User: The target is a signal recognition particle protein from Hyphomicrobiales, possibly a single domain: MKGILTAIAVFGFCTAAQASDVKSSQLANRLGSVLASEEACGLTYDQGAIEKFISANVAADDMSFPSMLDVMTNGNRVSLERMSPSQKTAHCTQVRRVAKSYKFVN

The starting binder is a nanobody: EVQLVESGGGVVQPGGSLRLSCAASGFTFSTSNTYWYRQAAGIERELIATIISTGMTYYVDSVKGRFTISRDNSENTMYLQMNSLRAEDTGLYYCARMPGYLSGKAYWGQGTLVTVSS

Folding the sequences together gives this model.
Amino acid sequence: MKGILTAIAVFGFCTAAQASDVKSSQLANRLGSVLASEEACGLTYDQGAIEKFISANVAADDMSFPSMLDVMTNGNRVSLERMSPSQKTAHCTQVRRVAKSYKFVN
Amino acid sequence: EVQLVESGGGVVQPGGSLRLSCAASGFTFSTSNTYWYRQAAGIERELIATIISTGMTYYVDSVKGRFTISRDNSENTMYLQMNSLRAEDTGLYYCARMPGYLSGKAYWGQGTLVTVSS
């Protein structure tokens, strides 16, 4: 299975390897922070809302976005573990507002 | 004030190597997610690599195995080691710091030019 995916990626590298959209990488960075914060901030996100957000904001052929998002989410999760209680309170207050704006929470 | 200054670009033959530097002031690399982008003439800037605050890295497929991103926190400098350079690697290389939330400002250097030609 991995060989088939690798062959597909190689076959499409002329068109699908375009990770050049500055907006896509900026979104992965911002969204990764919000997603990493779900557990740490005691939030529970609507999974359908996440799907809708990605569908509306990320091009269907953007093959680099899922990998970038994974890196950003995991890195932000580790950073959250290092926050002081006051830093975490400030962070989660802002994340809650952003998550509501994204419709991930009510 | 946040500033990013790239250096180390130049003219190199195919198969050659270059090491780019990005010196930062106004923030620290050890607490930031930072990026290398490149821009060829007539094309949008494209992501090349990222190193996040924890030291985890990501590379686009076209440079994986040839480029290595790293940083020296004591000098507050990020690096891009570029090996096995190809003509398609020619472009203006930028380092960048992206915001962590929905709002905020991305910061870019002015770029350093890499030309791969025989």
């Amino acid at each position: 299975m991995k060989g088939i995916l690798t062959a597909i990626a190689v076959f499409g590298f002329c068109t699908a390897a375009q990770a050049s959209d500055v907006k896509s990488s900026q979104l992965a960075n911002r969204l990764g922070s919000v997603l990493a914060s779900e557990e740490a901030c005691g939030l529970t996100y609507d999974q359908g809302a996440i799907e809708k957000f990605i569908s509306a904001n990320v091009a269907a052929d953007d093959m680099s976005f899922p990998s970038m998002l994974d890196v950003m989410t995991n890195g932000n999760r580790v950073s959250l573990e290092r926050m002081s209680p006051s830093q975490k309170t400030a962070h989660c207050t802002q994340v809650r507002r952003v998550a509501k704006s994204y419709k991930f929470v009510n | 004030e946040v500033q990013l200054v790239e250096s180390g670009g130049g003219v190199v033959q195919p198969g050659g190597s270059l090491r780019l530097s990005c010196a930062a002031s106004g923030f620290t690399f050890s607490t930031s997610n930072t990026y290398w982008y490149r821009q060829a003439a007539g094309i949008e800037r494209e992501l090349i690599a990222t190193i996040i605050s924890t030291g985890m890295t990501y590379y686009v497929d076209s440079v994986k195995g040839r480029f290595t991103i790293s940083r020296d926190n004591s000098e507050n400098t990020m690096y891009l080691q570029m090996n096995s350079l190809r003509a398609e690697d020619t472009g203006l290389y930028y380092c960048a710091r992206m915001p962590g939330y929905l709002s905020g400002k991305a910061y870019w250097g002015q770029g350093t030019l890499v030309t791969v030609s025989s």

Where do they meet?

Expert: On a helical surface. CDR1 reaches target N29, CDR2 lies along target M68 to S79, CDR3 meets target Q26, N29, H91 and V95, and the framework covers target V22, S25 and M68. All structures and outcomes here are computed predictions about the interface, not measurements. Numbering is sequential along each chain, with no antibody scheme, and residues are the binder's unless marked as the target's.

User: What do N33I and Y58L do together in the first round?

Expert: The pair is computed to be unfavorable. In the starting design, N33 in CDR1 hydrogen-bonds to target N29, and Y58 in CDR2 rests against target M68. The variant cannot be placed reliably, so its contacts are unknown and neither substitution can be blamed alone. The start remains the template, the best design so far.

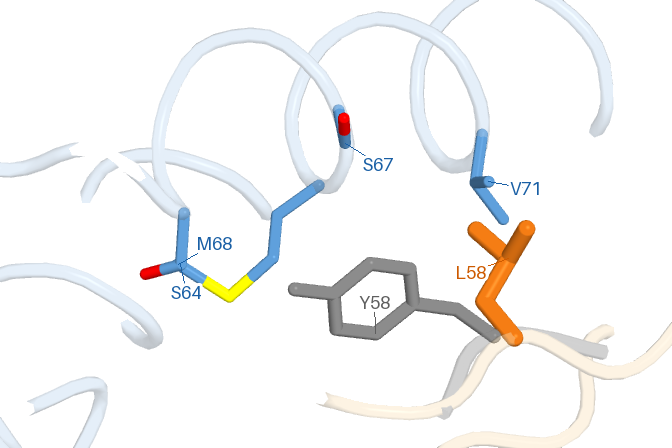
Y58L is overlaid on the earlier pose near target S64, S67, M68 and V71, with the old side chain gray, the new one orange and target residues blue. Only one of the repeated predictions is pictured each time, with dashes for its possible hydrogen bonds; the text follows the consensus of the predictions, so the two can differ.

User: What about P99E in CDR3?

Expert: It is computed to be neutral and is not kept. Both residues bond to target N29 through the backbone, which needs no particular side chain. The pose shifts: L102 gains target V95, while L47 loses target M68, and T50 and I52 lose target M72.

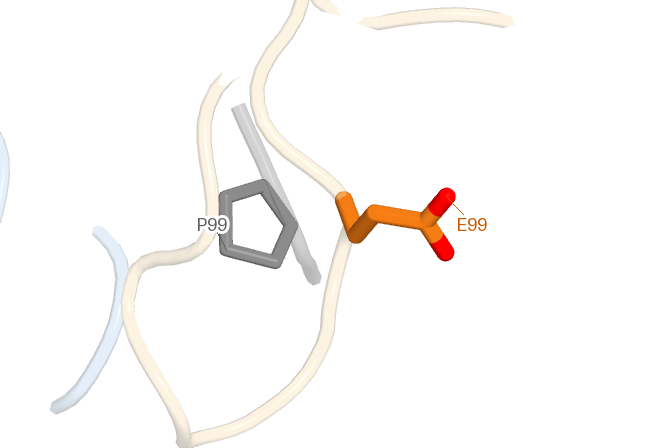
P99E is shown with the old binder laid onto the new pose and no target residue close enough to draw.

User: And L102Q, in the same loop?

Expert: The computed effect is again neutral, so the template stays. L102 has no stable contact here and glutamine only grazes target Q94, so there is probably little to lose or gain.

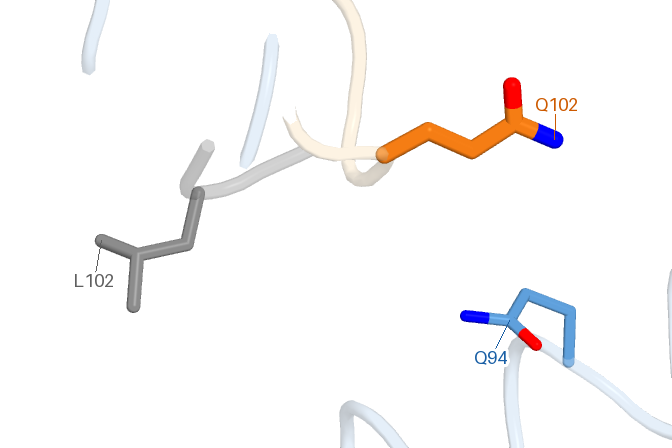
L102Q appears beside target Q94, with the old binder laid onto the new pose.

User: How does T54V in CDR2 fare?

Expert: This substitution is computed to be favorable and enters the template. Valine keeps threonine's contacts with target G75 and V78 and adds target S79, though I52 loses target V71. Exchanging a hydroxyl for a methyl probably suits this largely nonpolar patch.

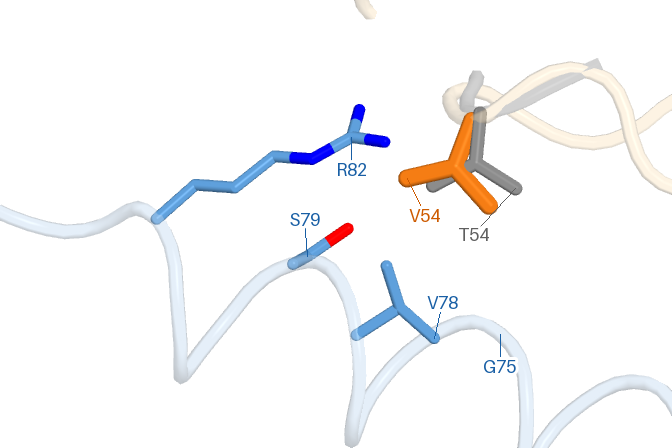
T54V faces target G75, V78, S79 and R82, with the old binder laid onto the new pose.

User: What happens with N33F?

Expert: It is computed to be unfavorable, so N33 stays. The ring lies against target M72 and N76, and E44 picks up target Q18, but target N29 loses its hydrogen bonds from both N33 and Y35. The added packing apparently cannot replace that polar pairing.

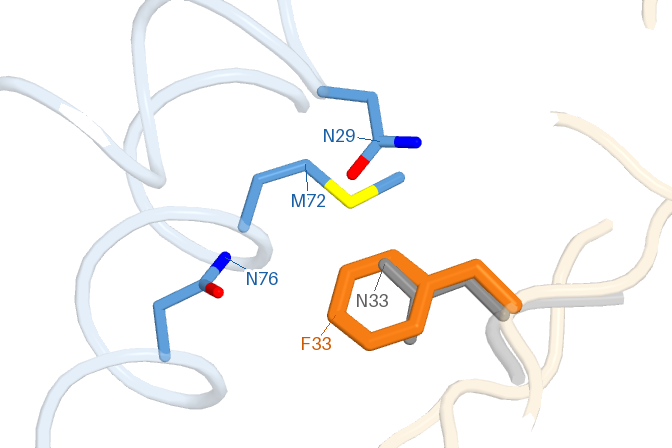
N33F is drawn with target N29, M72 and N76.

User: Suppose CDR3 takes both G100K and G104E?

Expert: Together they are computed to be strongly favorable, and both are carried forward. G100 only brushes target N29 and R30, whereas lysine settles against target S33. Position 104 goes from no stable contact to grazing target R30. L102 gains target R97 and V98, and E44 gains target Q18, while Y101 loses target S33, V95 and V98. Replacing two glycines may stiffen the loop, and glutamate may complement the arginine's charge, but neither substitution is tested alone.

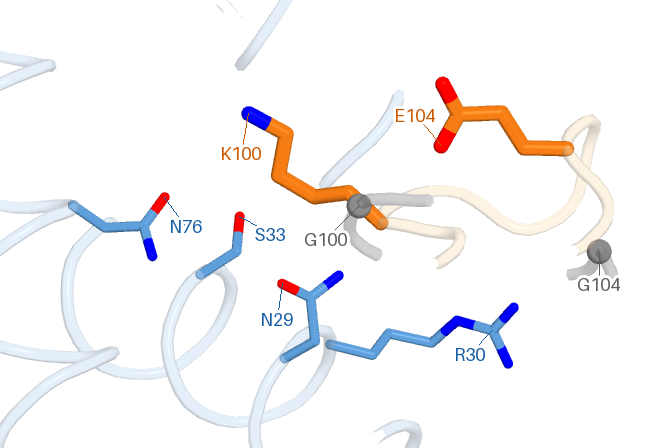
G100K and G104E are shown among target N29, R30, S33 and N76.

User: What does Y35S do in CDR1?

Expert: Serine is computed to be favorable and joins the template. Tyrosine touches target S25, N29 and M72 and hydrogen-bonds to that asparagine, while serine makes no lasting contact. M98 also loses a backbone bond to target N29. However, R45 now reaches target V22, and L47 and M98 reach target S25, so removing the ring may let its neighbors sit closer.

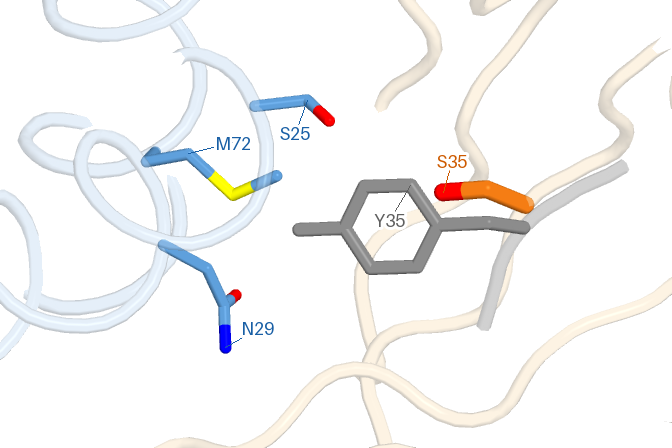
Y35S appears with target S25, N29 and M72.

User: And Y58M?

Expert: That is computed to be strongly unfavorable, and Y58 stays. Tyrosine spans target S67, M68 and V71, while methionine holds only the latter two. V54 loses target G75 and M56 loses target N74, despite new contacts for S53 and L102. The broad ring may help seat CDR2.

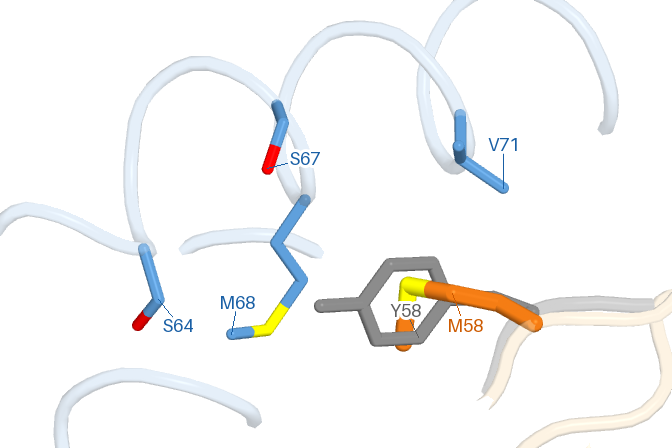
Y58M lies beside target S64, S67, M68 and V71.

User: How about M98I in CDR3?

Expert: The computed result is strongly unfavorable, leaving the template unchanged. Methionine lies across target S25, Q26 and N29. Isoleucine gains a backbone bond to target N29 but misses target S25, perhaps because it is shorter and branched.

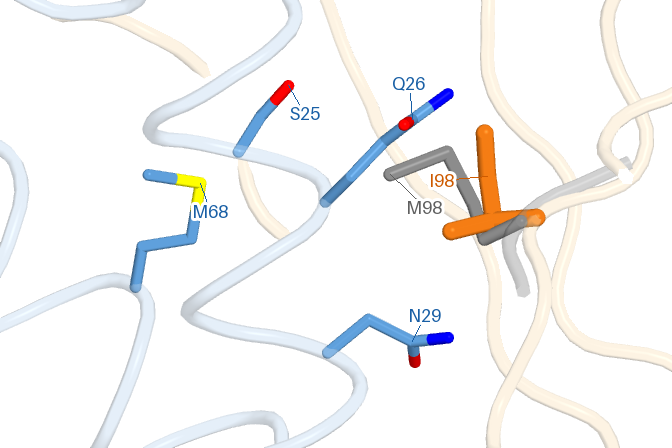
M98I is shown with target S25, Q26, N29 and M68.

User: What about M98T?

Expert: Threonine, too, is computed to be strongly unfavorable and is dropped. It makes the same trade as isoleucine, and L47 also loses target M68. Since a polar and a nonpolar replacement both suffer, shape seems to matter here.

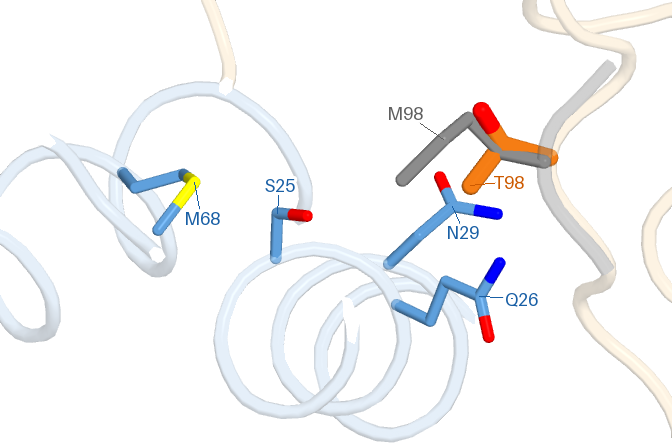
M98T faces target S25, Q26, N29 and M68.

User: What does Y101F do in CDR3?

Expert: It is computed to be strongly unfavorable, so tyrosine remains. Without the hydroxyl, the hydrogen bond and packing with target H91 disappear. The ring keeps target Q94 and the backbone bond to target R30, and it gains target V95 and V98, the latter lost by L102. The hydroxyl probably anchors the ring.

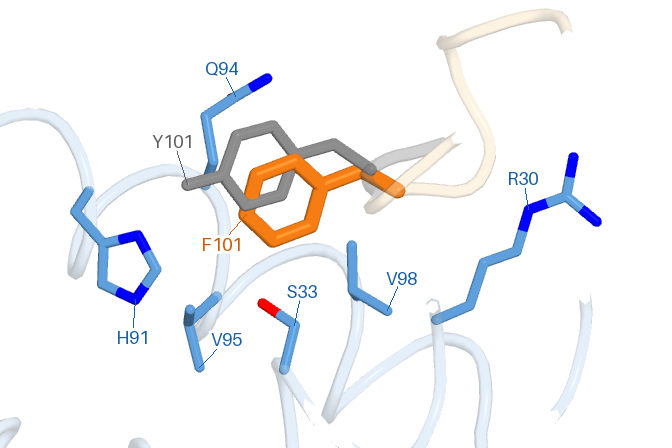
Y101F sits among target R30, S33, H91, Q94, V95 and V98.

User: And N33Y?

Expert: This round is computed to be strongly unfavorable, and the template holds. Tyrosine contacts target N29, M72 and N76 and forms hydrogen bonds with target N76, yet gives up the one to target N29. V54 also loses target G75. As with phenylalanine, asparagine's small size and particular bond seem worth more than extra contacts.

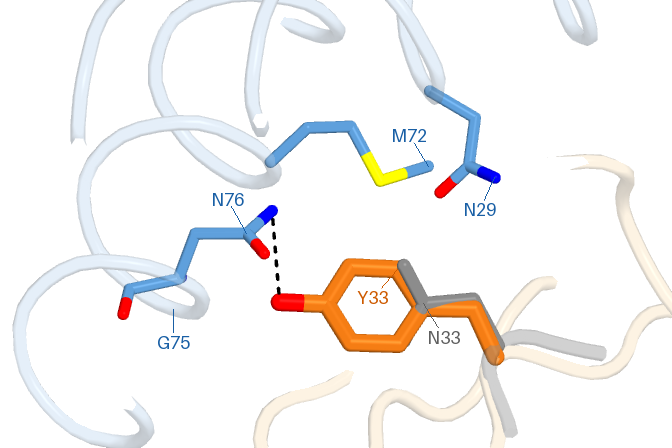
N33Y is drawn with target N29, M72, G75 and N76.

User: How do M98F and P99V fare together?

Expert: They are computed to be strongly unfavorable, and neither is kept. Phenylalanine retains methionine's partners. Proline rests on target Q26 and R30 and bonds through its backbone to target N29, while valine merely brushes that asparagine. E104 loses a backbone bond to target R30. Either the added bulk or the loss of proline's rigidity could disturb the loop.

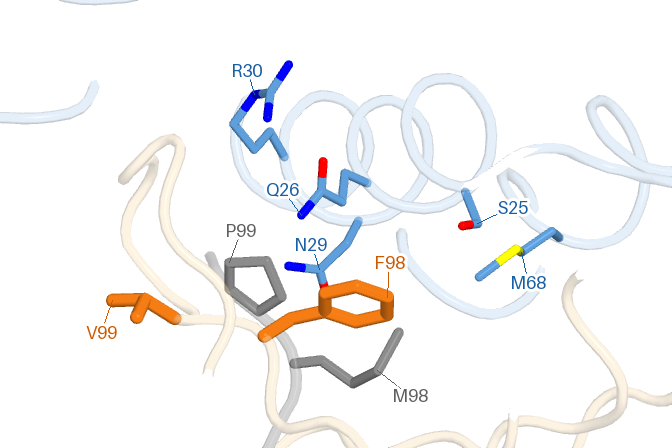
M98F and P99V appear beside target S25, Q26, N29, R30 and M68.

User: What about Y101R with L102V?

Expert: This pair is also computed to be strongly unfavorable and is set aside. Arginine gives up target H91 and Q94 and only grazes target R30, whose like charge may repel it. Position 102 trades target R97, V98 and S101 for target R30. P99, K100 and E104 lose contacts too, suggesting a loop-wide disturbance that cannot be assigned to either substitution.

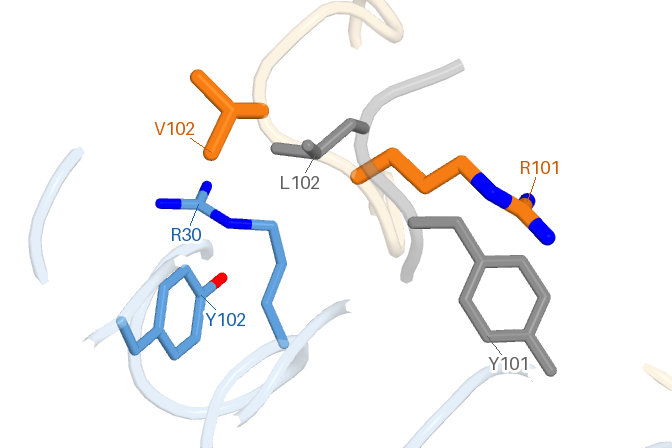
Y101R and L102V are shown near target R30 and Y102, with the old binder laid onto the new pose.

User: And M56G in CDR2?

Expert: Glycine is computed to be strongly unfavorable, so M56 stays. Methionine covers target N74 and G75, and glycine has no side chain to do so, which likely accounts for some of the cost. Among other shifts, L47 loses target M68 and Y101 stops packing against target H91.

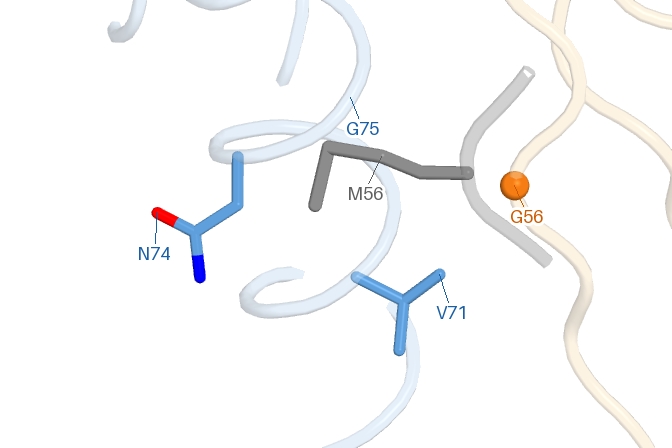
M56G is shown with target V71, N74 and G75.

User: What happens with A106N in CDR3?

Expert: It is computed to be strongly unfavorable and is not adopted. Alanine hardly reaches target Q26, while asparagine presses against it and forms a hydrogen bond, so the local contacts do not explain the result. Losses elsewhere might: V54 from target G75, M98 from target S25, and E104's backbone bond to target R30.

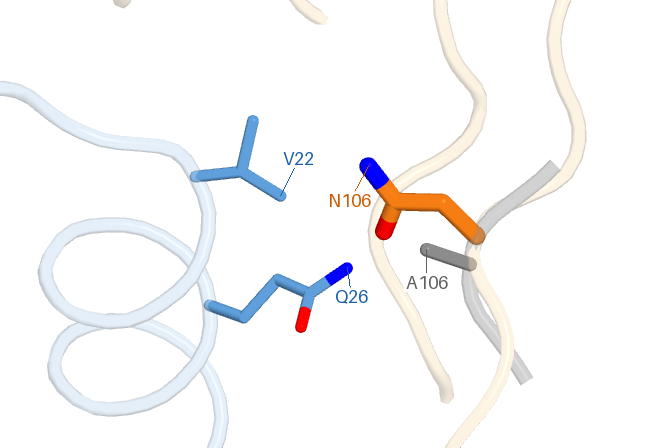
A106N lies near target V22 and Q26.

User: How about M56N with Y101D?

Expert: The combination is computed to be strongly unfavorable, and the template stands. Asparagine only skims target N74 and G75, which methionine covers. Aspartate keeps the backbone bond to target R30 and bonds to target Q94, but loses target H91. K100 loses target S33, though N33 and L102 add contacts. Both replacements may be too short and polar, but their effects are not separated.

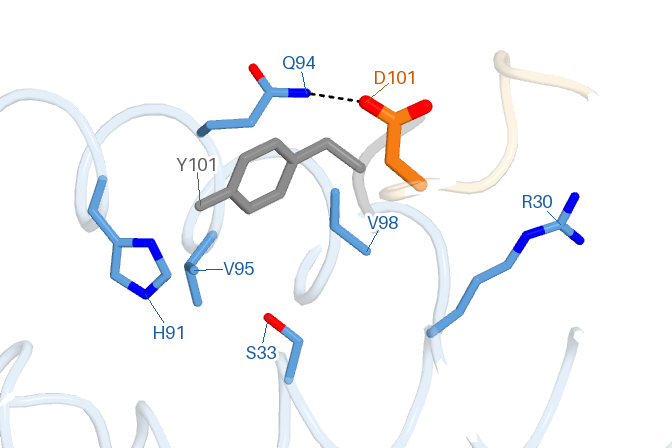
Y101D is drawn with target R30, S33, H91, Q94, V95 and V98.

User: Which design ranks highest overall?

Expert: The template carrying Y35S, T54V, G100K and G104E is computed to be strongly favorable relative to the start, with a confidently predicted interface. Its sequence is: EVQLVESGGGVVQPGGSLRLSCAASGFTFSTSNTSWYRQAAGIERELIATIISVGMTYYVDSVKGRFTISRDNSENTMYLQMNSLRAEDTGLYYCARMPKYLSEKAYWGQGTLVTVSS

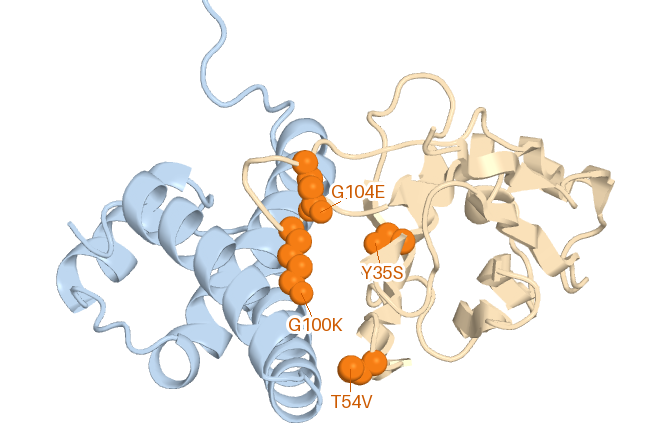
The whole complex shows the target in pale blue and the binder in pale orange, with S35, V54, K100 and E104 as orange spheres.

User: So what does this target want from a binder?

Expert: The predictions favor nonpolar and aromatic packing along target S67 to S79, supplied by V54, M56 and Y58. Around target N29, they favor a small hydrogen-bonding residue at binder position 33, a small side chain at 35, and a long, unbranched methionine at 98 that also reaches target S25.

Further along CDR3, they favor Y101 with its hydroxyl on target H91, and K100 with E104 in place of glycines. In the top design, K100 meets target S33 and hydrogen-bonds to target N76, P99 and the E104 backbone engage target R30, and L102 rests against target R97, V98 and S101.

They disfavor aromatic rings at binder position 33, short branched residues at 98, removing the side chain at 56, asparagine at 106, and replacing tyrosine at 58 or 101. A new contact is no assurance of better predicted binding when existing ones are lost along with it.